# Nanobody edits against a Hymenobacter STAS domain-containing protein

## The target and its site

The target is a STAS domain-containing protein from the bacterium Hymenobacter; the sequence here may be one domain of it. STAS domains take their name from sulfate transporters and anti-sigma factor antagonists. The binder is a nanobody, numbered sequentially along the chain shown.

Target sequence: MEVYREILPNSYLLILADDDAPTAEAQLSSALRLASRSGKPSIWVDCSHLHHLPLSSLRVLLRYYRRLRARQVPLVLCHLGDAAHQLLAKLPTASCPPVVPSLLDAERYCQYRHPLAAHHRVAS

Starting nanobody: EVQLVESGGGLVQPGGSLRLSCAASGRSISEYAMGWYRQAPGKGRELVAGITASGTPAGYADSVKGRFTISRDNAKNTLYLQMNSLRPEDTAVYYCAFYREPYVFYPWRPPDYWGQGTLVTVSS

Predicted complex (target, then binder):
Amino acid sequence: MEVYREILPNSYLLILADDDAPTAEAQLSSALRLASRSGKPSIWVDCSHLHHLPLSSLRVLLRYYRRLRARQVPLVLCHLGDAAHQLLAKLPTASCPPVVPSLLDAERYCQYRHPLAAHHRVAS
Amino acid sequence: EVQLVESGGGLVQPGGSLRLSCAASGRSISEYAMGWYRQAPGKGRELVAGITASGTPAGYADSVKGRFTISRDNAKNTLYLQMNSLRPEDTAVYYCAFYREPYVFYPWRPPDYWGQGTLVTVSS
């Protein structure tokens, strides 16, 4: 698994991709540390290029989710695969990060969680 | 209080088609991902198809891919399931449902709000 990053105006995006590299956990932990210190109001983790999310990587994600929740910074998982679904199903609902189908949904979710940003939405 | 009412079920021959509707009242569903679920006799409930708040399909069960199409009309506060090429194994009670949180979709976790269901029977 390789970790790519992109700095967006209102988020820190991490992109997880399939790769032969054996250093997945260390790369993810380093990327999450940098993201958590970036000052961005949210962190999005895009899993759309993964066929499998290793348990060790999921544990790192959950550790940072708990830390970021305490600081009221959303960590949002996008395009989560079936294998990770089974692991997350074992968690209490309060311990599970928000999971959305797409990056557009991540953006909408984060706007919902930031009431000041919500007043910029077009009224439905 | 939100209510979901499914309709469009009935008796149909193998190879036939049905269109299910789910009318929501008491709350706008426009910010919520939605799903169709089914429960065959003697089985648990399973996800059939999911859709994002904006109307993009978020996944289909393998057994229905290419035959079923999920859609929504947010102006009518309604979710749809077009079912084509029906088979006897599609016989089930069909439910629409969604989660308490806007935009999230957790295929591994039961939704919070459910309809009463509509029976589909596929029999020669």
């Amino acid at each position: 698994m390789e970790v790519y990053r992109e700095i967006l105006p209102n988020s820190y995006l991490l992109i997880l991709a399939d790769d032969d590299a054996p250093t997945a956990e260390a790369q993810l932990s380093s990327a999450l540390r940098l993201a958590s210190r970036s000052g961005k109001p949210s962190i999005w983790v895009d899993c759309s290029h993964l066929h499998h999310l290793p348990l060790s990587s999921l544990r790192v994600l959950l550790r940072y989710y708990r830390r970021l929740r305490a600081r009221q910074v959303p960590l949002v998982l996008c395009h989560l695969g079936d294998a990770a679904h089974q692991l997350l199903a074992k968690l209490p609902t309060a311990s599970c990060p928000p999971v959305v189908p797409s990056l557009l949904d991540a953006e909408r979710y984060c706007q919902y969680r930031h009431p000041l940003a919500a007043h910029h939405r077009v009224a439905s | 209080e939100v209510q979901l009412v499914e309709s469009g079920g009935g008796l149909v021959q193998p190879g036939g088609s049905l269109r299910l509707s789910c009318a929501a009242s008491g709350r706008s569903i426009s910010e919520y991902a939605m799903g169709w679920y089914r429960q065959a006799p003697g089985k648990g409930r399973e996800l059939v198809a999911g859709i994002t708040a904006s109307g993009t399909p978020a996944g289909y069960a393998d057994s229905v891919k290419g035959r079923f199409t999920i859609s929504r009309d947010n102006a009518k506060n309604t979710l749809y399931l077009q079912m084509n090429s029906l088979r006897p194994e599609d016989t089930a009670v069909y439910y629409c449902a969604f989660y308490r949180e806007p935009y999230v979709f957790y295929p591994w976790r039961p939704p919070d709000y459910w309809g009463q269901g509509t029976l589909v029977t596929v029999s020669s």

The site combines two helical stretches of the target, one running from Asp82 to Thr93 and one from Leu104 to Arg113, with the loop from Cys96 to Pro101 between them. The nanobody reaches it mostly through CDR3, while CDR2 sits near Pro101. All structures and all effects on binding described here come from a structure prediction model, not from laboratory tests, so whether any of these designs really binds is unknown.

Each step edits the incumbent, the best predicted design so far.

## CDR2 and position 108

Step 1 makes three edits: serine 54 to arginine, alanine 58 to phenylalanine and tryptophan 108 to phenylalanine. Ser54 has no steady contact with the target, Ala58 rests on the target's Pro101, and Trp108 covers Leu80, His85, Leu88, Ala89 and Val99. The triple variant is a better predicted binder and becomes the incumbent, carrying all three edits. Arg54 now meets Leu104, Phe58 stays on Pro101, and Phe108 lies against Asp82, His85 and Gln86. Phenylalanine offers Pro101 more apolar surface than alanine does, which may help, but the three effects are not separated.

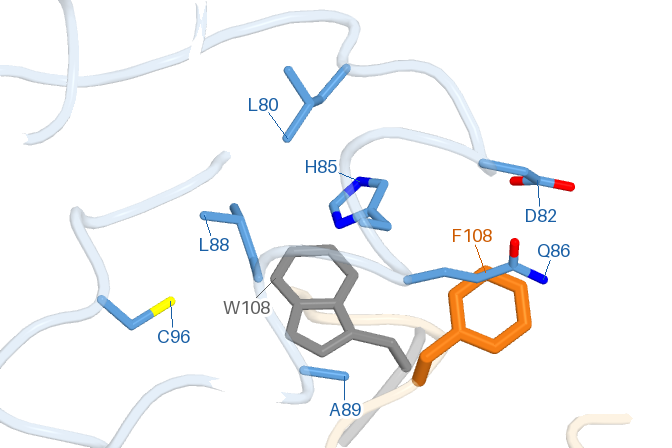
Tryptophan 108 to phenylalanine, with the old side chain in gray, the new one in orange and target residues, including Asp82, His85, Gln86 and Leu88, in blue. The close-ups each come from a single predicted structure, whose polar contacts are dashed; some don't hold up in repeat predictions, and the text doesn't count them.

## The CDR3 loop, 102 to 108

Step 2 changes proline 102 to phenylalanine, tyrosine 103 to glutamine and phenylalanine 108 to isoleucine. In the incumbent, Pro102 touches the target's Tyr112, Tyr103 lies on Arg108 and Tyr109, and Phe108 covers Asp82, His85 and Gln86. Predicted affinity is far lower, and the incumbent stays. The model finds no reliable placement for the variant, so there are no new contacts to read. Two aromatic rings are lost at once, a plausible but unproven cause.

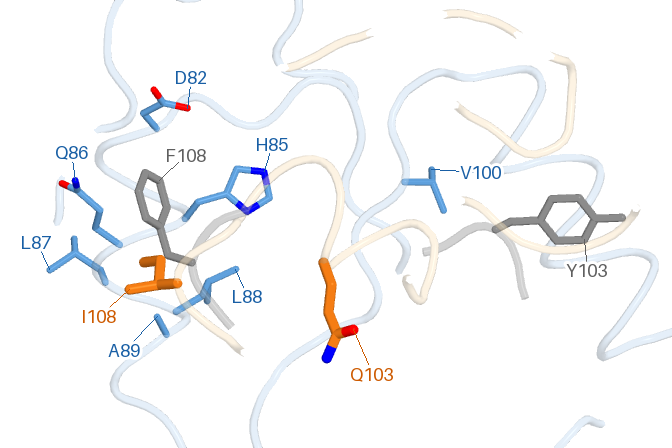
Tyrosine 103 to glutamine and phenylalanine 108 to isoleucine, laid onto the earlier design's pose, near target residues including Asp82, His85, Gln86 and Val100.

Step 3 takes threonine 52 to leucine, tyrosine 103 to phenylalanine and tyrosine 106 to isoleucine. Thr52 touches Pro101, Tyr103 lies on Arg108 and Tyr109, and Tyr106 sits against Cys96, Pro98 and Val99. The combination is predicted to impair binding severely, and none of it is kept. Again the model cannot settle the complex. Both tyrosines lose their hydroxyl groups, which may matter, though the step cannot say which edit does the damage.

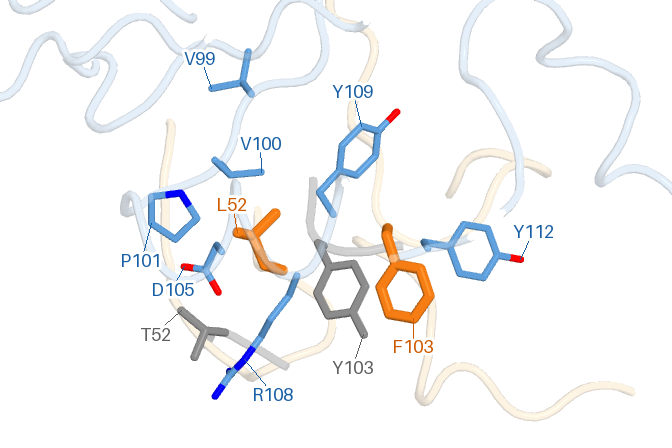
Threonine 52 to leucine and tyrosine 103 to phenylalanine, near the target's Pro101, Asp105, Arg108 and Tyr109.

Step 4 tests one edit, tyrosine 103 to glutamate, at the residue that lies on the target's Arg108 and Tyr109. The variant is a far poorer predicted binder, so Tyr103 remains. No dependable pose emerges. An acid could in principle pair with Arg108, but this one gives up an aromatic ring and brings negative charge near Asp105, which likely costs more.

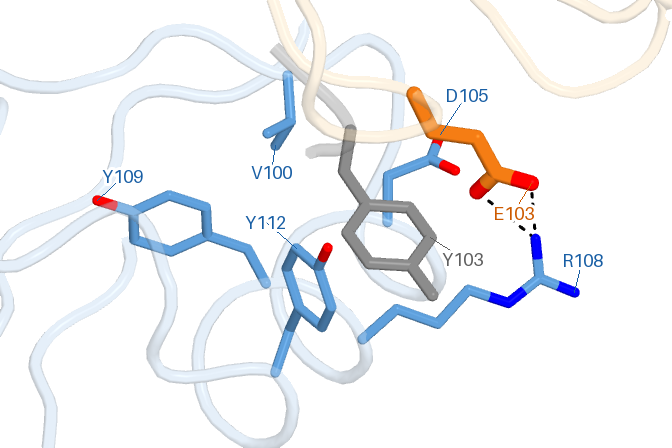
Tyrosine 103 to glutamate, near the target's Asp105, Arg108, Tyr109 and Tyr112.

Step 5 is also a single edit, phenylalanine 108 to arginine, made where the ring meets Asp82, His85 and Gln86. Predicted affinity drops far below the incumbent's, and Phe108 stays. The model offers no trustworthy position for the new side chain. Asp82 might seem to invite a positive charge, yet the aromatic surface appears to be worth more here.

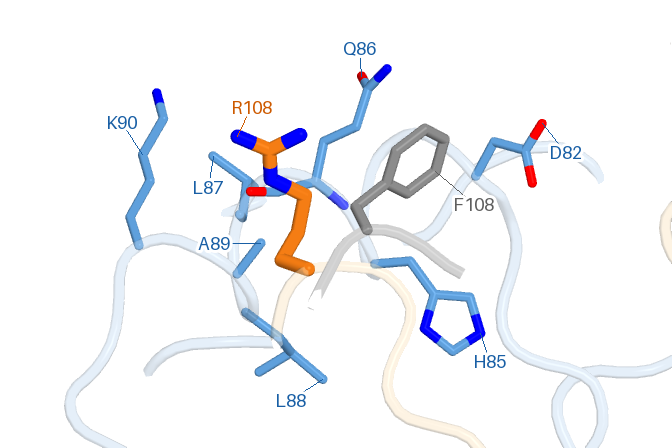
Phenylalanine 108 to arginine, laid onto the earlier design's pose, near the target's Asp82, His85 and Gln86.

## Positions 54, 103, 106 and 107

Step 6 combines arginine 54 to methionine, tyrosine 103 to phenylalanine and proline 107 to leucine. Arg54 touches Leu104, Tyr103 lies on Arg108 and Tyr109, and Pro107 rests on His85. Together the edits are predicted to impair binding by a wide margin, and all three are dropped. This time the pose is readable. Met54 reaches Leu104, Asp105 and Arg108, Phe103 shifts to Tyr109 and Tyr112, and Leu107 keeps His85 and adds a backbone hydrogen bond to it. Elsewhere, the binder's Glu101 loses its hydrogen bond to Tyr109 and its salt bridge with Arg113, a loss of polar pairing that may explain part of the drop.

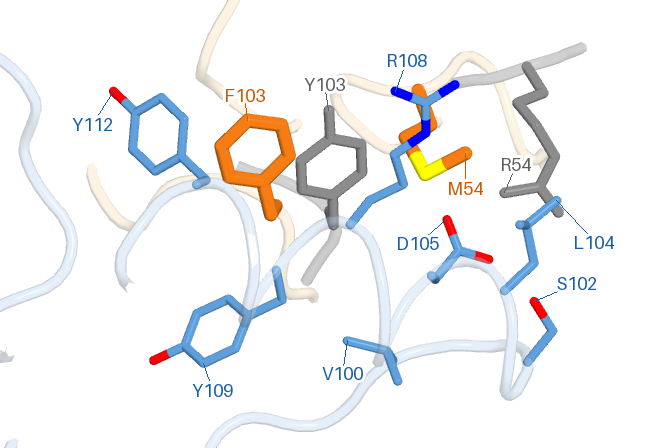
Arginine 54 to methionine and tyrosine 103 to phenylalanine, near the target's Leu104, Asp105, Arg108 and Tyr109.

Step 7 changes only tyrosine 106 to phenylalanine, at a side chain that touches Cys96, Pro98 and Val99. The result is a far poorer predicted binder, and Tyr106 is retained. Phe106 still meets Cys96 and Val99 but no longer Pro98. The edit removes just a hydroxyl, so that polar group probably matters, although the contacts alone do not account for so large a drop.

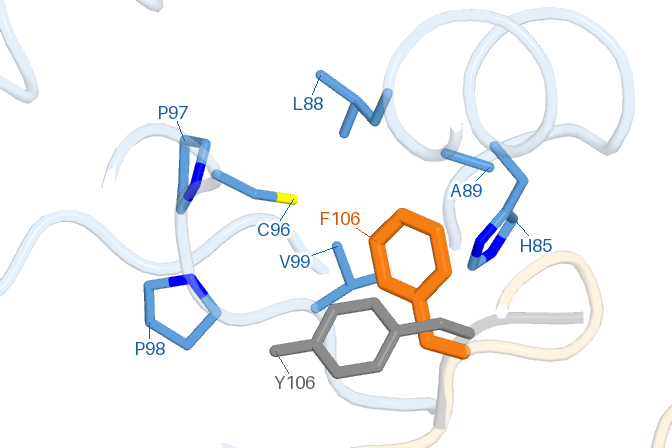
Tyrosine 106 to phenylalanine, near the target's Cys96, Pro97, Pro98 and Val99.

Step 8 makes arginine 54 to methionine on its own, replacing the side chain that touches Leu104. This variant is a better predicted binder, and Met54 joins the incumbent. It contacts Leu104, Asp105 and Arg108, while Thr52 gains a contact with Asp105. Methionine carries no charge, so it may sit beside the target's Arg108 more comfortably than arginine does.

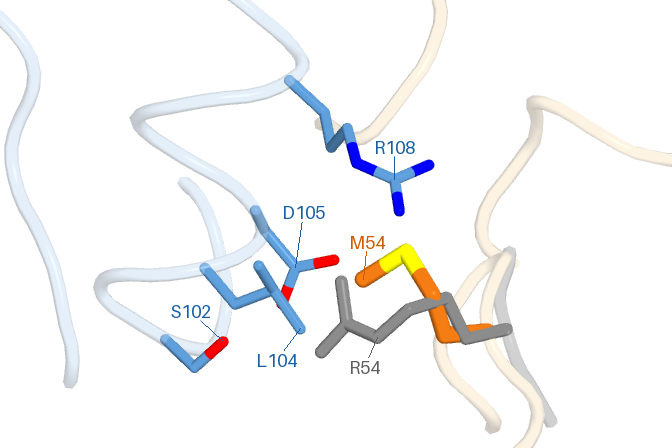
Arginine 54 to methionine, near the target's Leu104, Asp105 and Arg108.

## Along CDR3, 99 to 110

Step 9 brings tyrosine 99 to leucine, phenylalanine 108 to tryptophan and proline 110 to glutamine. Only Phe108 has steady target contacts, with Asp82, His85 and Gln86. Predicted affinity is far lower, and the incumbent is unchanged. The model reaches no firm pose. Replacing a proline usually loosens the backbone, which could disturb the loop, but the larger ring at 108 may equally be at fault.

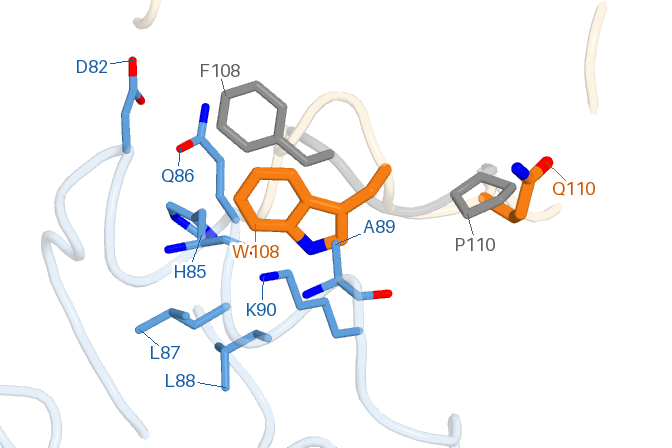
Phenylalanine 108 to tryptophan and proline 110 to glutamine, laid onto the earlier design's pose, near the target's Asp82, His85 and Gln86.

Step 10 sets tyrosine 103 to glycine, phenylalanine 105 to leucine and arginine 109 to glycine. Tyr103 lies on Arg108 and Tyr109, and Phe105 shares a backbone-to-backbone hydrogen bond with Val99. Arg109 hydrogen-bonds to the backbone of Leu88 and Leu91 and to Thr93, and also touches Ala89 and Cys96. The trio is predicted to impair binding greatly and is discarded. There is no credible pose to inspect, but glycine has no side chain to replace what Tyr103 and Arg109 provide, a likely contributor.

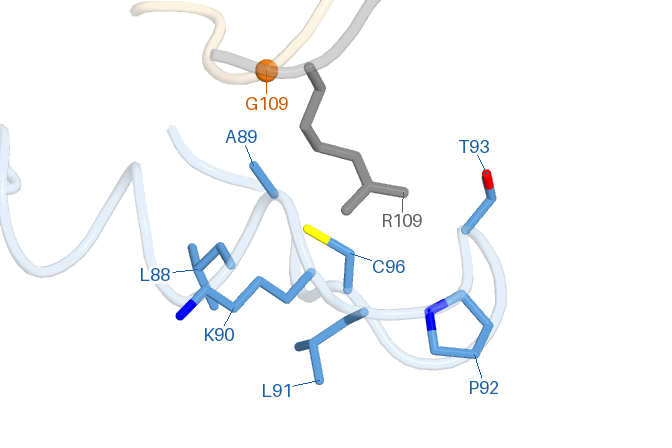
Arginine 109 to glycine, laid onto the earlier design's pose, near the target's Leu88, Leu91, Thr93 and Cys96.

Step 11 isolates phenylalanine 105 to leucine, at the residue whose listed contact is the backbone pairing with Val99. Alone, it makes a far poorer predicted binder, so Phe105 stays. The variant's pose is too uncertain to interpret. Leucine could keep a backbone bond, so the contacts do not explain the result; the lost aromatic ring is only a possible reason.

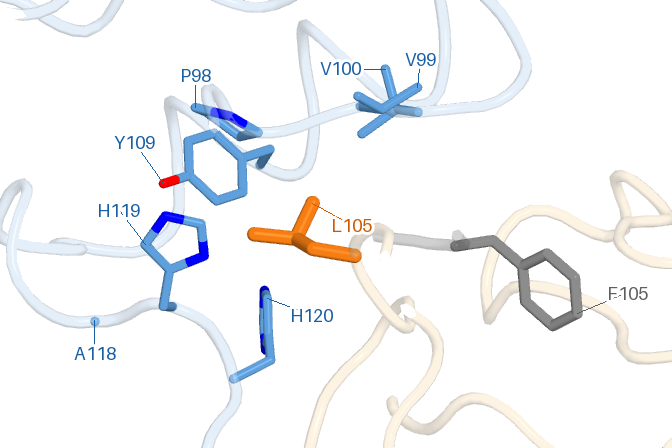
Phenylalanine 105 to leucine, near the target's Pro98, Val99, Val100 and Tyr109.

## CDR2 and CDR3 together

Step 12 joins threonine 52 to serine, glutamate 101 to valine and phenylalanine 105 to alanine. Thr52 touches Pro101 and Asp105, Glu101 hydrogen-bonds to Tyr109, and Phe105 holds its backbone bond with Val99. Predicted affinity falls far, and nothing is carried forward. The complex is left unresolved. Valine's side chain cannot hydrogen-bond as glutamate's does, which may contribute, but the three edits cannot be told apart.

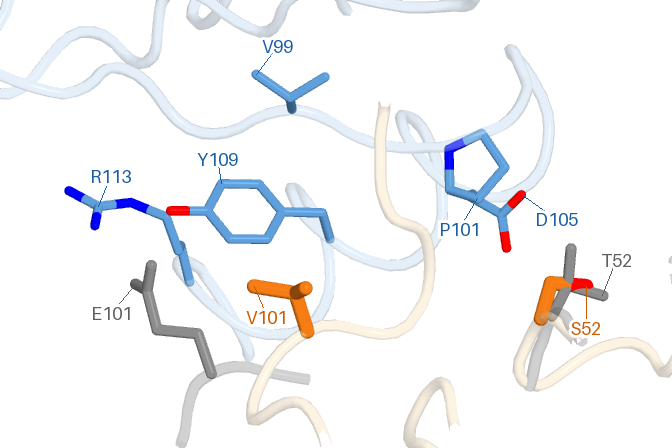
Threonine 52 to serine and glutamate 101 to valine, laid onto the earlier design's pose, near the target's Pro101, Asp105, Tyr109 and Arg113.

Step 13 tries valine 104 to asparagine, tyrosine 106 to phenylalanine and arginine 109 to leucine. Val104 touches Pro98 and Tyr109. Tyr106 touches Cys96 and Val99 and hydrogen-bonds to the backbone of Pro97, while Arg109 has the bonds to Leu88, Leu91 and Thr93 described above. The variant is a much poorer predicted binder, and the incumbent holds. No new contacts can be read with confidence. Phenylalanine and leucine cannot make the side-chain hydrogen bonds they replace, a probable part of the cost.

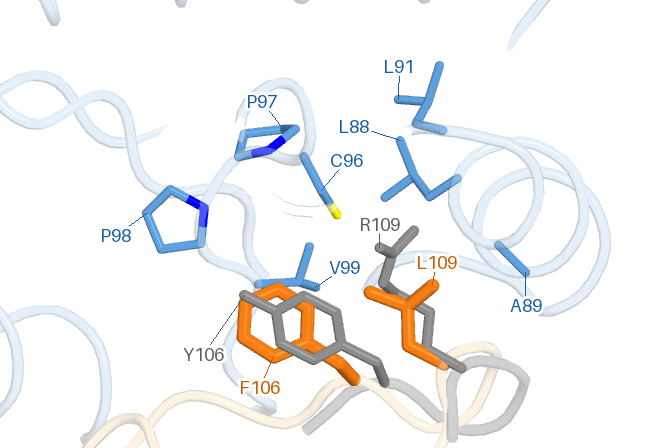
Tyrosine 106 to phenylalanine and arginine 109 to leucine, laid onto the earlier design's pose, near the target's Leu88, Leu91, Cys96 and Pro97.

Step 14 pairs threonine 52 to lysine with phenylalanine 108 to asparagine and arginine 109 to leucine. Thr52 touches Pro101 and Asp105, Phe108 covers Asp82, His85 and Gln86, and Arg109 keeps its hydrogen-bond network. Binding is predicted to be impaired drastically, and the edits are rejected. The model commits to no arrangement. Losing both the ring at 108 and the polar reach of Arg109 is a reasonable suspicion, not a demonstrated cause.

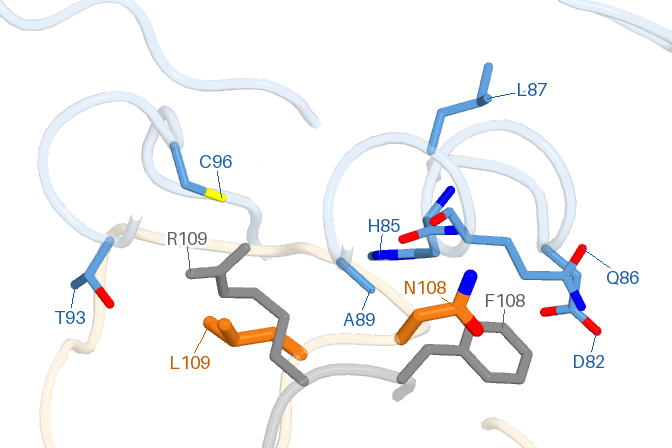
Phenylalanine 108 to asparagine and arginine 109 to leucine, laid onto the earlier design's pose, near the target's Asp82, His85, Gln86 and Thr93.

## Position 103 beside Met54

Step 15 returns to tyrosine 103 to glutamate, now with Met54 present. Tyr103 lies on Arg108 and Tyr109. Once more the variant is a far poorer predicted binder, and Tyr103 is kept. Here the pose can be read: Glu103 still touches both residues and forms a salt bridge with Arg108, but it sits close to the like-charged Asp105, and Met54 loses its contact with that residue. The repulsion probably outweighs the new pairing.

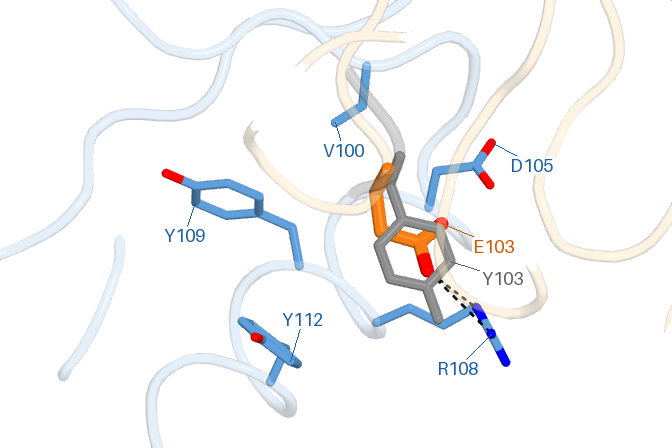
Tyrosine 103 to glutamate, near the target's Asp105, Arg108, Tyr109 and Tyr112.

## The final design

The overall best is the incumbent from step 8, a far better predicted binder than the starting nanobody. It differs from the start at three positions: Met54, Phe58 and Phe108.

Final nanobody: EVQLVESGGGLVQPGGSLRLSCAASGRSISEYAMGWYRQAPGKGRELVAGITAMGTPFGYADSVKGRFTISRDNAKNTLYLQMNSLRPEDTAVYYCAFYREPYVFYPFRPPDYWGQGTLVTVSS

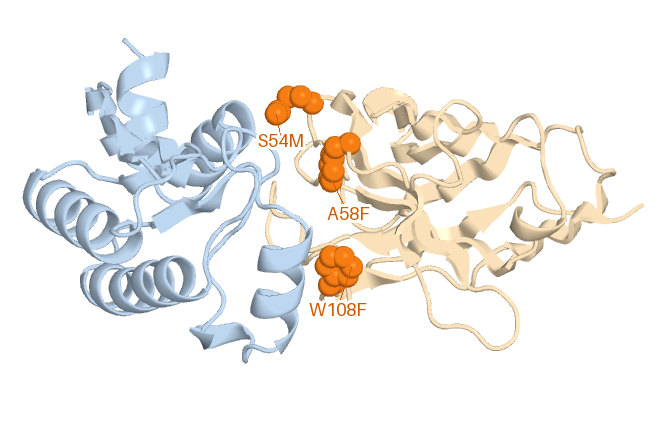
The whole final complex, with the target in pale blue, the binder in pale orange and the side chains that differ from the start as orange spheres.

## What this target wants from a binder

The predictions favor a CDR3 that spans both helical stretches and the loop between them, with CDR2 covering Pro101 and Leu104. The clearest lessons come from single edits. Position 54 favors uncharged, flexible methionine over arginine. Position 103 favors tyrosine over glutamate, with or without Met54, and position 106 favors tyrosine over phenylalanine, so a ring with its hydroxyl seems to suit the Cys96 to Val99 loop. Position 105 favors phenylalanine over leucine, for reasons the contacts leave open, and position 108 favors phenylalanine over arginine.

Other lessons are softer, because the edits came in groups. Phe58 and Phe108 arrived together in an improved design, and tryptophan at 108 was not tested alone afterward. Keeping Arg109 for its hydrogen bonds, Glu101 for its bond to Tyr109, and Thr52, Pro102, Val104 and Pro107 for their contacts is the cautious choice. What the predictions advise against is negative charge at 103 near Asp105, swapping the ring at 108 for a charged side chain, and changing several CDR3 contact residues at once.